Reshaping a nanobody against a Campylobacterales beta-lactamase

The nanobody covers a mostly helical surface of a Campylobacterales beta-lactamase, where aromatic side chains lie among charged groups, most of them positive. None of these binders has been made or assayed, so all structures and outcomes are computed.

Target sequence, possibly a single domain: MTKIILTLALLTTMNLVANPFNLLEREHQQTSQLVSQKFIYAKRAAEQGNARAQFDLGLMYAKGEEGAVKESQLAFKWFHKAARNGHIQAKFYIGMSFANGIGVRQQTELARYWFKLAAKAGHARAMAYLASIERSTSPSYGFK

Starting nanobody: EVQLVESGGGLVQAGGSLRLSCVASGIIVKDHELAWYRQPPGNERDWVATIIDEALFYADSVKGRFTVSRDNAKNTLYLQMNSLEPEDTATYYCWDYQDMIWGQGTLVTVSS

Predicted starting complex, target first:
Amino acid sequence: MTKIILTLALLTTMNLVANPFNLLEREHQQTSQLVSQKFIYAKRAAEQGNARAQFDLGLMYAKGEEGAVKESQLAFKWFHKAARNGHIQAKFYIGMSFANGIGVRQQTELARYWFKLAAKAGHARAMAYLASIERSTSPSYGFK
Amino acid sequence: EVQLVESGGGLVQAGGSLRLSCVASGIIVKDHELAWYRQPPGNERDWVATIIDEALFYADSVKGRFTVSRDNAKNTLYLQMNSLEPEDTATYYCWDYQDMIWGQGTLVTVSS
Repeated sequence: MTKIILTLALLTTMNLVANPFNLLEREHQQTSQLVSQKFIYAKRAAEQGNARAQFDLGLMYAKGEEGAVKESQLAFKWFHKAARNGHIQAKFYIGMSFANGIGVRQQTELARYWFKLAAKAGHARAMAYLASIERSTSPSYGFK
Repeated sequence: EVQLVESGGGLVQAGGSLRLSCVASGIIVKDHELAWYRQPPGNERDWVATIIDEALFYADSVKGRFTVSRDNAKNTLYLQMNSLEPEDTATYYCWDYQDMIWGQGTLVTVSS
């Protein structure tokens, strides 16, 4: 039942990134390509839980740098791990990902949650995005 | 080897209740952003609910009827579904945003 549905979705859709088996295979293929030493070091440290390395790896996937192929779902995965491990800029990037549907389905309430976490940690751009969202839902405040 | 295993689906009359479970291995559910999605027959997967830390988020179609929760000692995510309607008929999946991993799904059928 579930296996048949996932198989049909793979055969009939270009949405390969929603298939968890396919995403793991694509990540393996990335590490088999010619990548830089910077990528190799970042990936090794990221797998060991280093939040800065997880963020750096996320950037490499987001931009297609250091030999990585640009892939927004892999970028989201590593930004999310970095954010959960305390990386402040990664929290903001996850907020942006949910706000704009980059590597993940767009979900405004989850974006607001992540922007609040980044803002609590002092992230100025996250504070600006929260103020922007509240202005669009509460136009009577005039702090500009 | 992250695995998510759903259970608790079945046939239920409209107005009834079910509780779904998602048992995780390879992760600690407390440390992850986890969600329930559902796939109605012949349709795409739709978001249902998300839990991260102490924060809970729900799709508008299920607010007030469904509750997501977790039991950290059992490493398990739950979805309590009350006041079920025929449009709630779907295969329900748990999802881990950090590892990009789905469970196998559990079928819920709500009859009128």

Numbering is sequential along each chain, not by an antibody scheme, and residues belong to the binder unless marked as the target's. Each trial is compared with the parent sequence, the best design so far.

1. Assessed together, p.Glu33Met + p.Asp53Tyr + p.Ala55Met are predicted to fall far short of the parent sequence. In the parent, Glu33 in CDR1 hydrogen-bonds to target His80 and Trp114. In CDR2, Asp53 forms a salt bridge with target Arg84, and Ala55 rests against target Tyr113. The variant cannot be placed reliably, and no single replacement can be blamed.

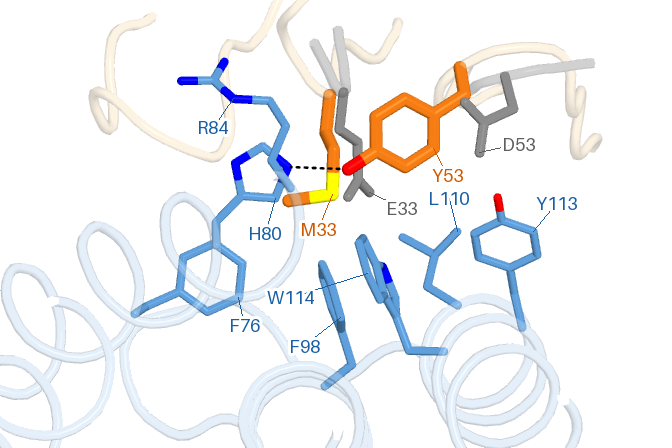
The p.Glu33Met + p.Asp53Tyr replacements near target His80, Arg84 and Trp114, with old side chains gray, new ones orange and target residues blue. Here and below, any dashes link polar atoms that lie close in one sampled model; the text counts only contacts that most of the models share.

2. The p.Tyr97Ile + p.Met100Ile change seems to hurt predicted binding badly. In CDR3, Tyr97 lies against target Phe76, Phe98 and Val104, while Met100 reaches target Leu23, Gln73, Phe76 and Lys77. Short, branched isoleucines may fit these surfaces poorly, though their contacts are uncertain.

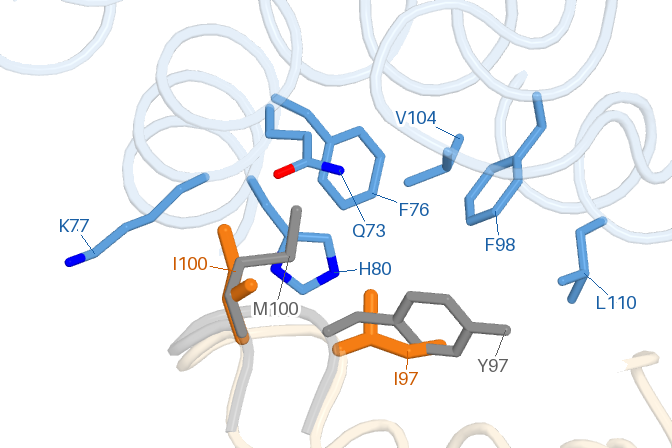
The p.Tyr97Ile + p.Met100Ile replacements with target Phe76, Lys77 and Phe98.

3. Next is p.Asp53Thr + p.Phe57Trp + p.Gln98Asn, giving a much looser predicted binder. Besides the Asp53 salt bridge, this puts at risk the packing of CDR2's Phe57 against target Glu109, Leu110 and Tyr113, and of CDR3's Gln98 against target His80 and Arg84. No dependable structure separates these effects.

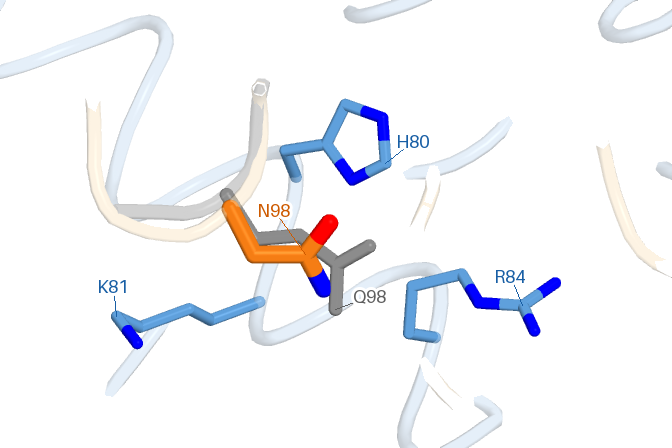
The p.Gln98Asn replacement, overlaid on the parent's pose, with target His80, Lys81 and Arg84.

4. Predicted binding after p.Tyr97Phe + p.Ile101Asp is greatly reduced. Phenylalanine keeps the ring of Tyr97 but lacks the hydroxyl, the likely source of its hydrogen bond to target Gln107. Ile101 has no lasting target contact, yet a charge there could disturb CDR3. With the variant's placement unsettled, either explanation is possible.

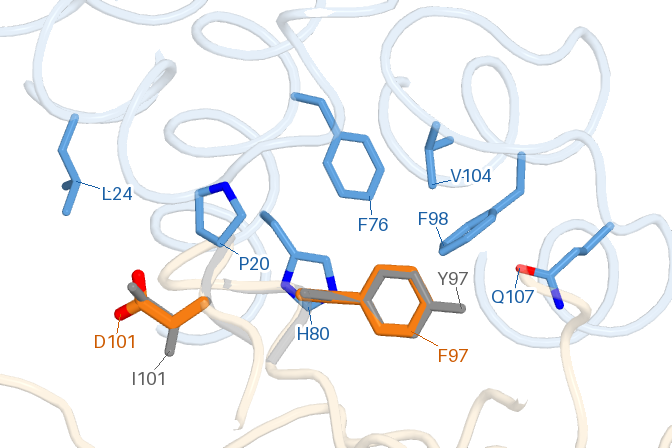
The p.Tyr97Phe + p.Ile101Asp replacements, overlaid on the parent's pose, with target Phe76, Phe98 and Gln107.

5. With p.Glu33Lys + p.Asp53Asn + p.Tyr97Arg, the modelled association deteriorates sharply, leaving no clear binding geometry. Removing acids and adding positive charges plausibly suits neither the region around target Arg84 nor the aromatic patch that Tyr97 covers.

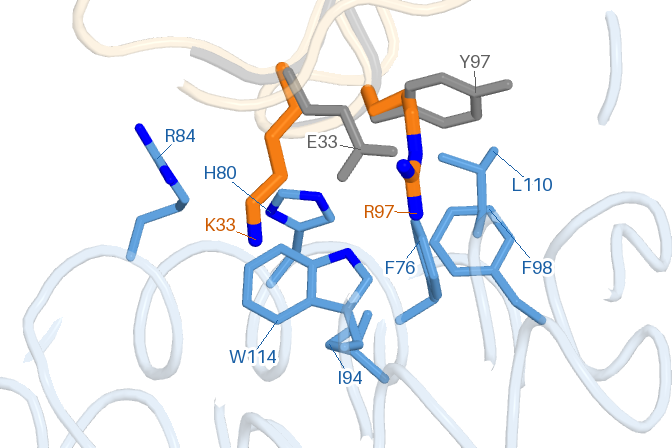
The p.Glu33Lys + p.Tyr97Arg replacements, overlaid on the parent's pose, with target His80, Phe98 and Trp114.

6. A binder carrying p.Thr50Ile + p.Phe57Pro + p.Tyr97Val is predicted to underperform the parent sequence severely. Thr50 in CDR2 and Phe57 both touch target Leu110 in the parent. The new contacts are unknown, but aromatic rings are lost, and proline may distort the backbone.

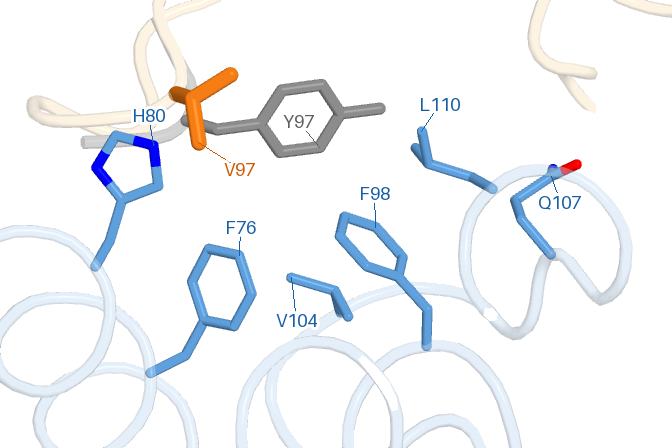
The p.Tyr97Val replacement with target Phe76, Phe98 and Val104.

7. The p.Asp53Glu + p.Gln98Asp change is computed to hurt greatly, yielding no trustworthy complex. Asp53 pairs with target Arg84 and hydrogen-bonds to target Tyr113, and glutamate keeps its charge while adding length. Acids near an arginine look reasonable, so the parent's contacts do not explain this result.

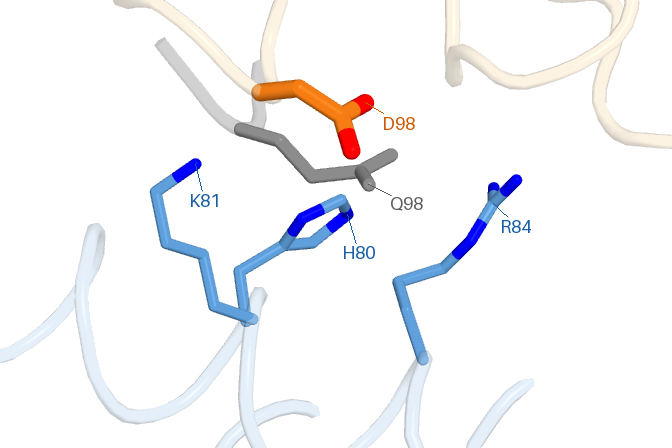
The p.Gln98Asp replacement with target His80, Lys81 and Arg84.

8. Here p.Asp53Asn + p.Tyr97Gln + p.Ile101Gly is evaluated, and the expected binding is far looser. Asparagine cannot form the salt bridge to target Arg84, glutamine offers no ring to target Phe76 and Phe98, and glycine may loosen CDR3. Without a reliable structure, these remain inferences.

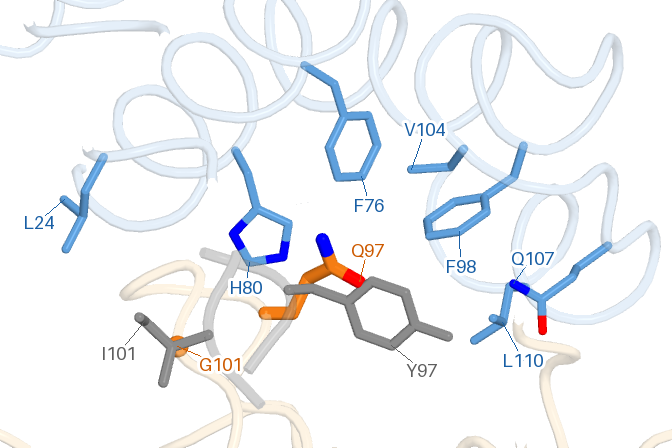
The p.Tyr97Gln + p.Ile101Gly replacements with target Phe76, Phe98 and Gln107.

9. Computed binding after p.Ile52Gln + p.Ala55Trp + p.Asp99Gln drops steeply. Ile52 in CDR2 nestles against target Arg84, Tyr113 and Trp114, while Asp99 in CDR3 pairs with target Lys81. Polarity at 52, bulk at 55 or lost charge at 99 could each matter, but the variant's contacts are unresolved.

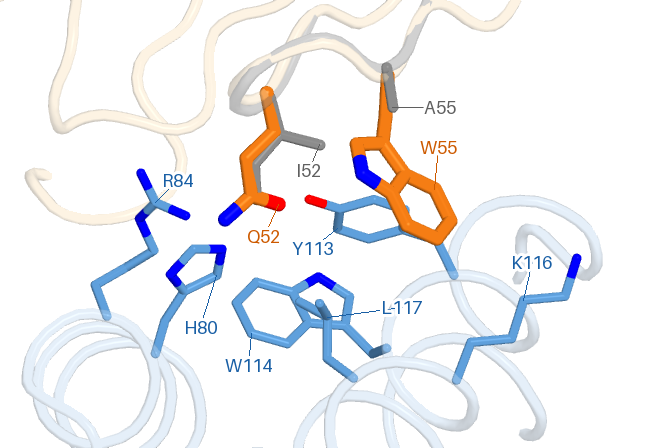
The p.Ile52Gln + p.Ala55Trp replacements, overlaid on the parent's pose, with target Arg84, Tyr113 and Trp114.

10. With p.Glu33Met + p.Gln98Asp, the predicted association improves, and both replacements enter the parent sequence. Met33 gives up glutamate's hydrogen bonds and lies against target His80, Phe98, Leu110 and Trp114, a largely nonpolar setting that should suit it. Asp98 stays against target His80, adding a backbone hydrogen bond with target Lys81 and a salt bridge to target Arg84. Framework Asp46 also pairs with target Arg105. In hindsight, the accompanying replacements may explain trials 1 and 7.

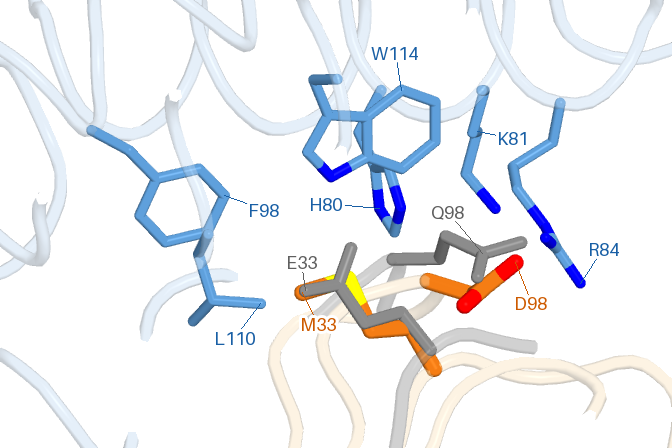
The p.Glu33Met + p.Gln98Asp replacements with target His80, Arg84, Phe98 and Trp114.

11. Now p.Asp98Leu + p.Met100Gln is evaluated, giving a tighter predicted binder that becomes the parent sequence. Leu98 trades aspartate's polar bonds for packing against target Phe76 and His80. Where Met100 touched target Lys77, Gln100 meets target Gln73 and hydrogen-bonds to the backbone of target Gly103. The binder shifts, and Asp31 in CDR1 takes over the salt bridge to target Arg84, so the gain may reflect the whole rearrangement.

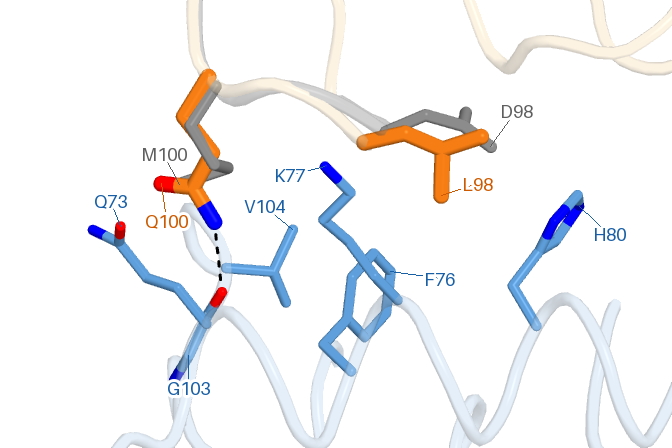
The p.Asp98Leu + p.Met100Gln replacements with target Gln73, Phe76, His80 and Gly103, the old binder overlaid on the new pose.

12. Predicted binding after p.His32Asn + p.Ala55Ser is essentially unchanged, so the parent sequence stays. Neither side chain at 32, in CDR1, engages the target steadily, and serine leans on target Tyr113 much as alanine does. Elsewhere, Tyr97 gains a hydrogen bond to target Gln107, while packing against target Arg105 is lost.

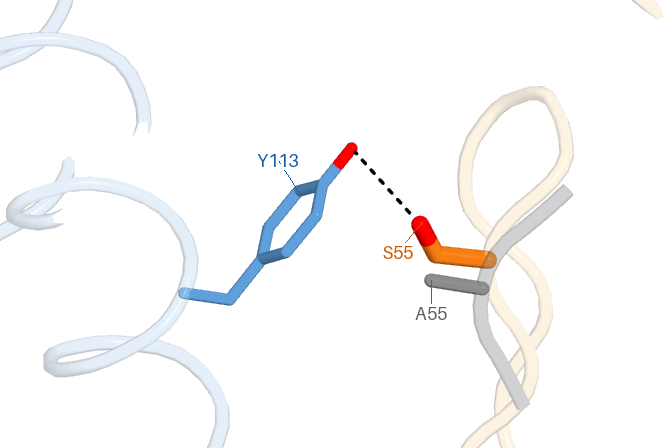
The p.Ala55Ser replacement with target Tyr113.

13. With p.Asp53Tyr + p.Trp95Tyr, the modelled association seems to hold, and neither replacement is kept. Tyr53 exchanges the salt bridge for a hydrogen bond to target His80 and packing against target Arg84 and Trp114. Tyr95 in CDR3 settles against target Arg105, which tryptophan only grazes. A charge at 53 thus appears dispensable here.

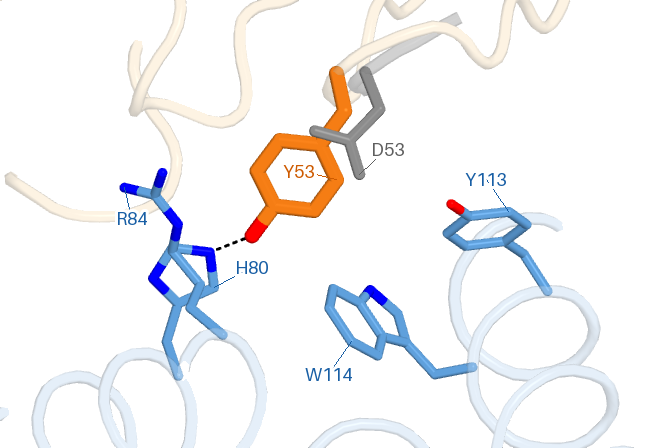
The p.Asp53Tyr replacement with target His80, Arg84 and Trp114.

14. Assessed together, p.Ala55Ile + p.Phe57Tyr are predicted to trail the parent sequence by a wide margin. Ala55 and Phe57 both contact target Tyr113, and Phe57 also meets target Leu110. The variant has no dependable placement, but crowding is plausible, since trials 1 and 9 also put bulk at 55. The added hydroxyl at 57 could equally be responsible.

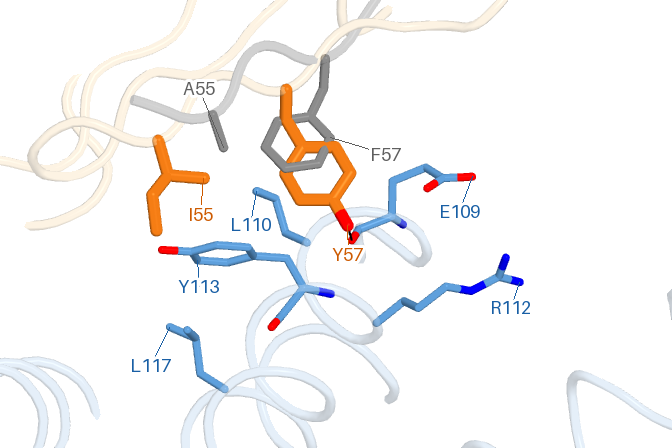
The p.Ala55Ile + p.Phe57Tyr replacements with target Glu109, Leu110 and Tyr113.

15. The p.Asp31Met + p.Ile52Leu change seems to hurt predicted binding and is dropped. Met31 loses the salt bridge to target Arg84 and finds no steady partner. Leu52 keeps isoleucine's contacts with target Leu110 and Tyr113 and adds target Trp114, making the lost charge the likelier cause, although it is not isolated.

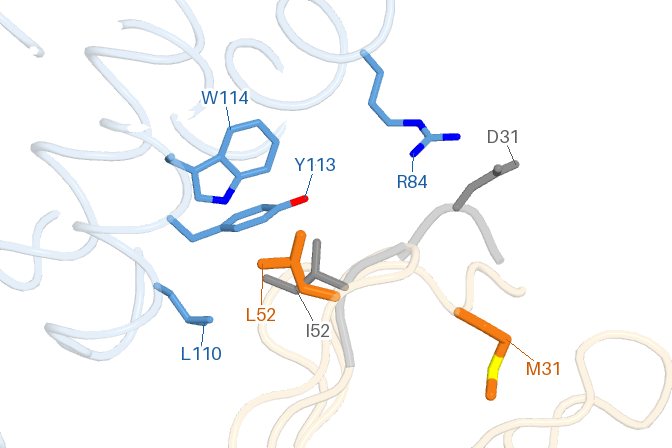
The p.Asp31Met + p.Ile52Leu replacements with target Arg84, Tyr113 and Trp114.

16. Next comes p.Ala55Ser + p.Leu98Asp + p.Asp99Asn, giving a looser predicted binder, so the parent sequence stands. Ser55 still touches target Tyr113. Asp98 leaves target Phe76 but gains a backbone hydrogen bond with target Lys81. Asp99, by now paired with target Lys77, becomes a neutral asparagine that only brushes target Lys81, and Asp31 loses its salt bridge too. These missing charge pairs may explain the decline.

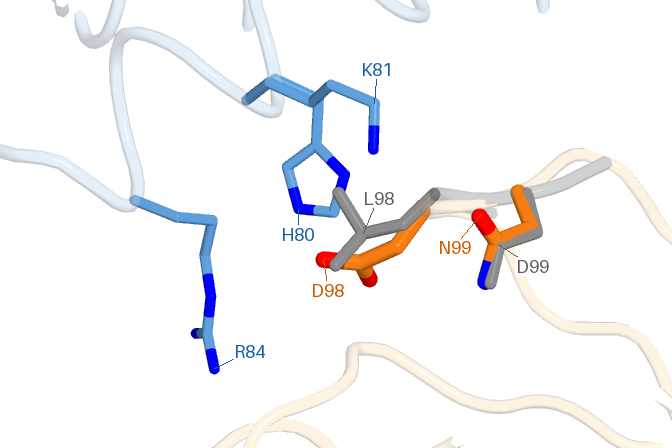
The p.Leu98Asp + p.Asp99Asn replacements with target His80, Lys81 and Arg84, the old binder overlaid on the new pose.

17. Predicted binding after p.His32Asn + p.Ala55Ser + p.Leu98Asp is improved, and all three are kept. Asn32 only skims target His80, Ser55 adds a hydrogen bond to target Tyr113, and Asp98 swaps leucine's contact with target Phe76 for a hydrogen bond to target His80. Only p.Leu98Asp separates this variant from that of trial 12, so aspartate appears to help in this background. Comparison with trial 16 suggests keeping Asp99, though position 32 also differs.

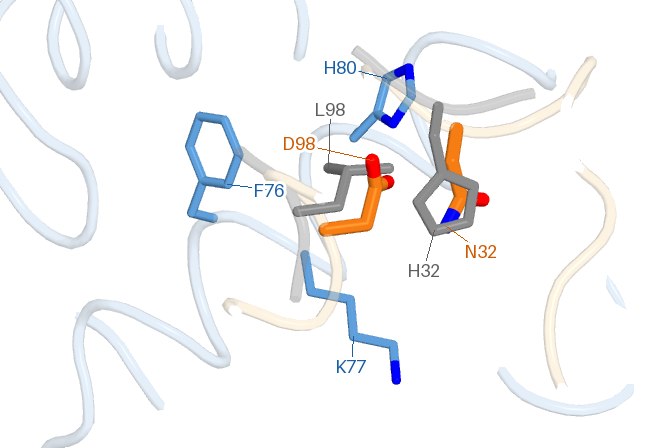
The p.His32Asn + p.Leu98Asp replacements with target Phe76, Lys77 and His80.

The best design comes from trial 17 and carries p.His32Asn + p.Glu33Met + p.Ala55Ser + p.Gln98Asp + p.Met100Gln. It is predicted to bind far better than the starting nanobody, with a confidently modelled interface.

Final sequence: EVQLVESGGGLVQAGGSLRLSCVASGIIVKDNMLAWYRQPPGNERDWVATIIDESLFYADSVKGRFTVSRDNAKNTLYLQMNSLEPEDTATYYCWDYDDQIWGQGTLVTVSS

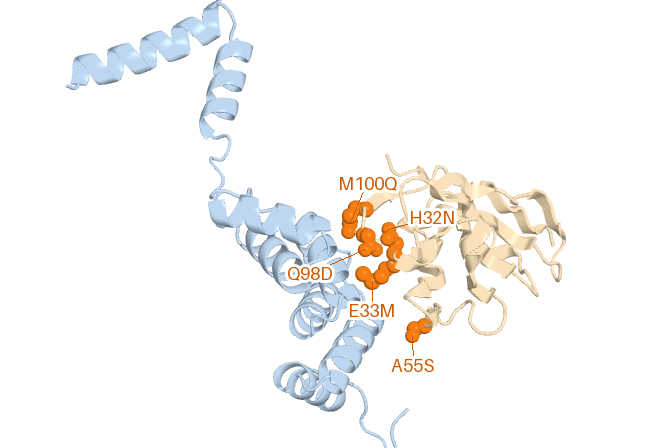
The whole final complex, with the target pale blue, the binder pale orange and side chains that differ from the start as orange spheres.

Against this target, the predictions favor a nonpolar center with polar partners around it. Flexible, hydrophobic Met33 covers target Phe76, His80, Phe98 and Trp114, while aromatic Tyr97 lies against target Phe98 and Val104 and hydrogen-bonds to target Gln107. Thr50, Ile52, Phe57 and a small residue at 55 cover the helix bearing target Leu110 and Tyr113. Acids are favored at 31, 98 and 99, facing target Arg84, His80 and Lys77 respectively, and glutamine at 100 reaches the backbone of target Gly103.

The predictions disfavor replacing Tyr97 or Phe57, placing a bulky residue at 55, and neutralizing Asp31 or Asp99. Each of these warnings rests on combined replacements, so the cost of any one alone remains uncertain.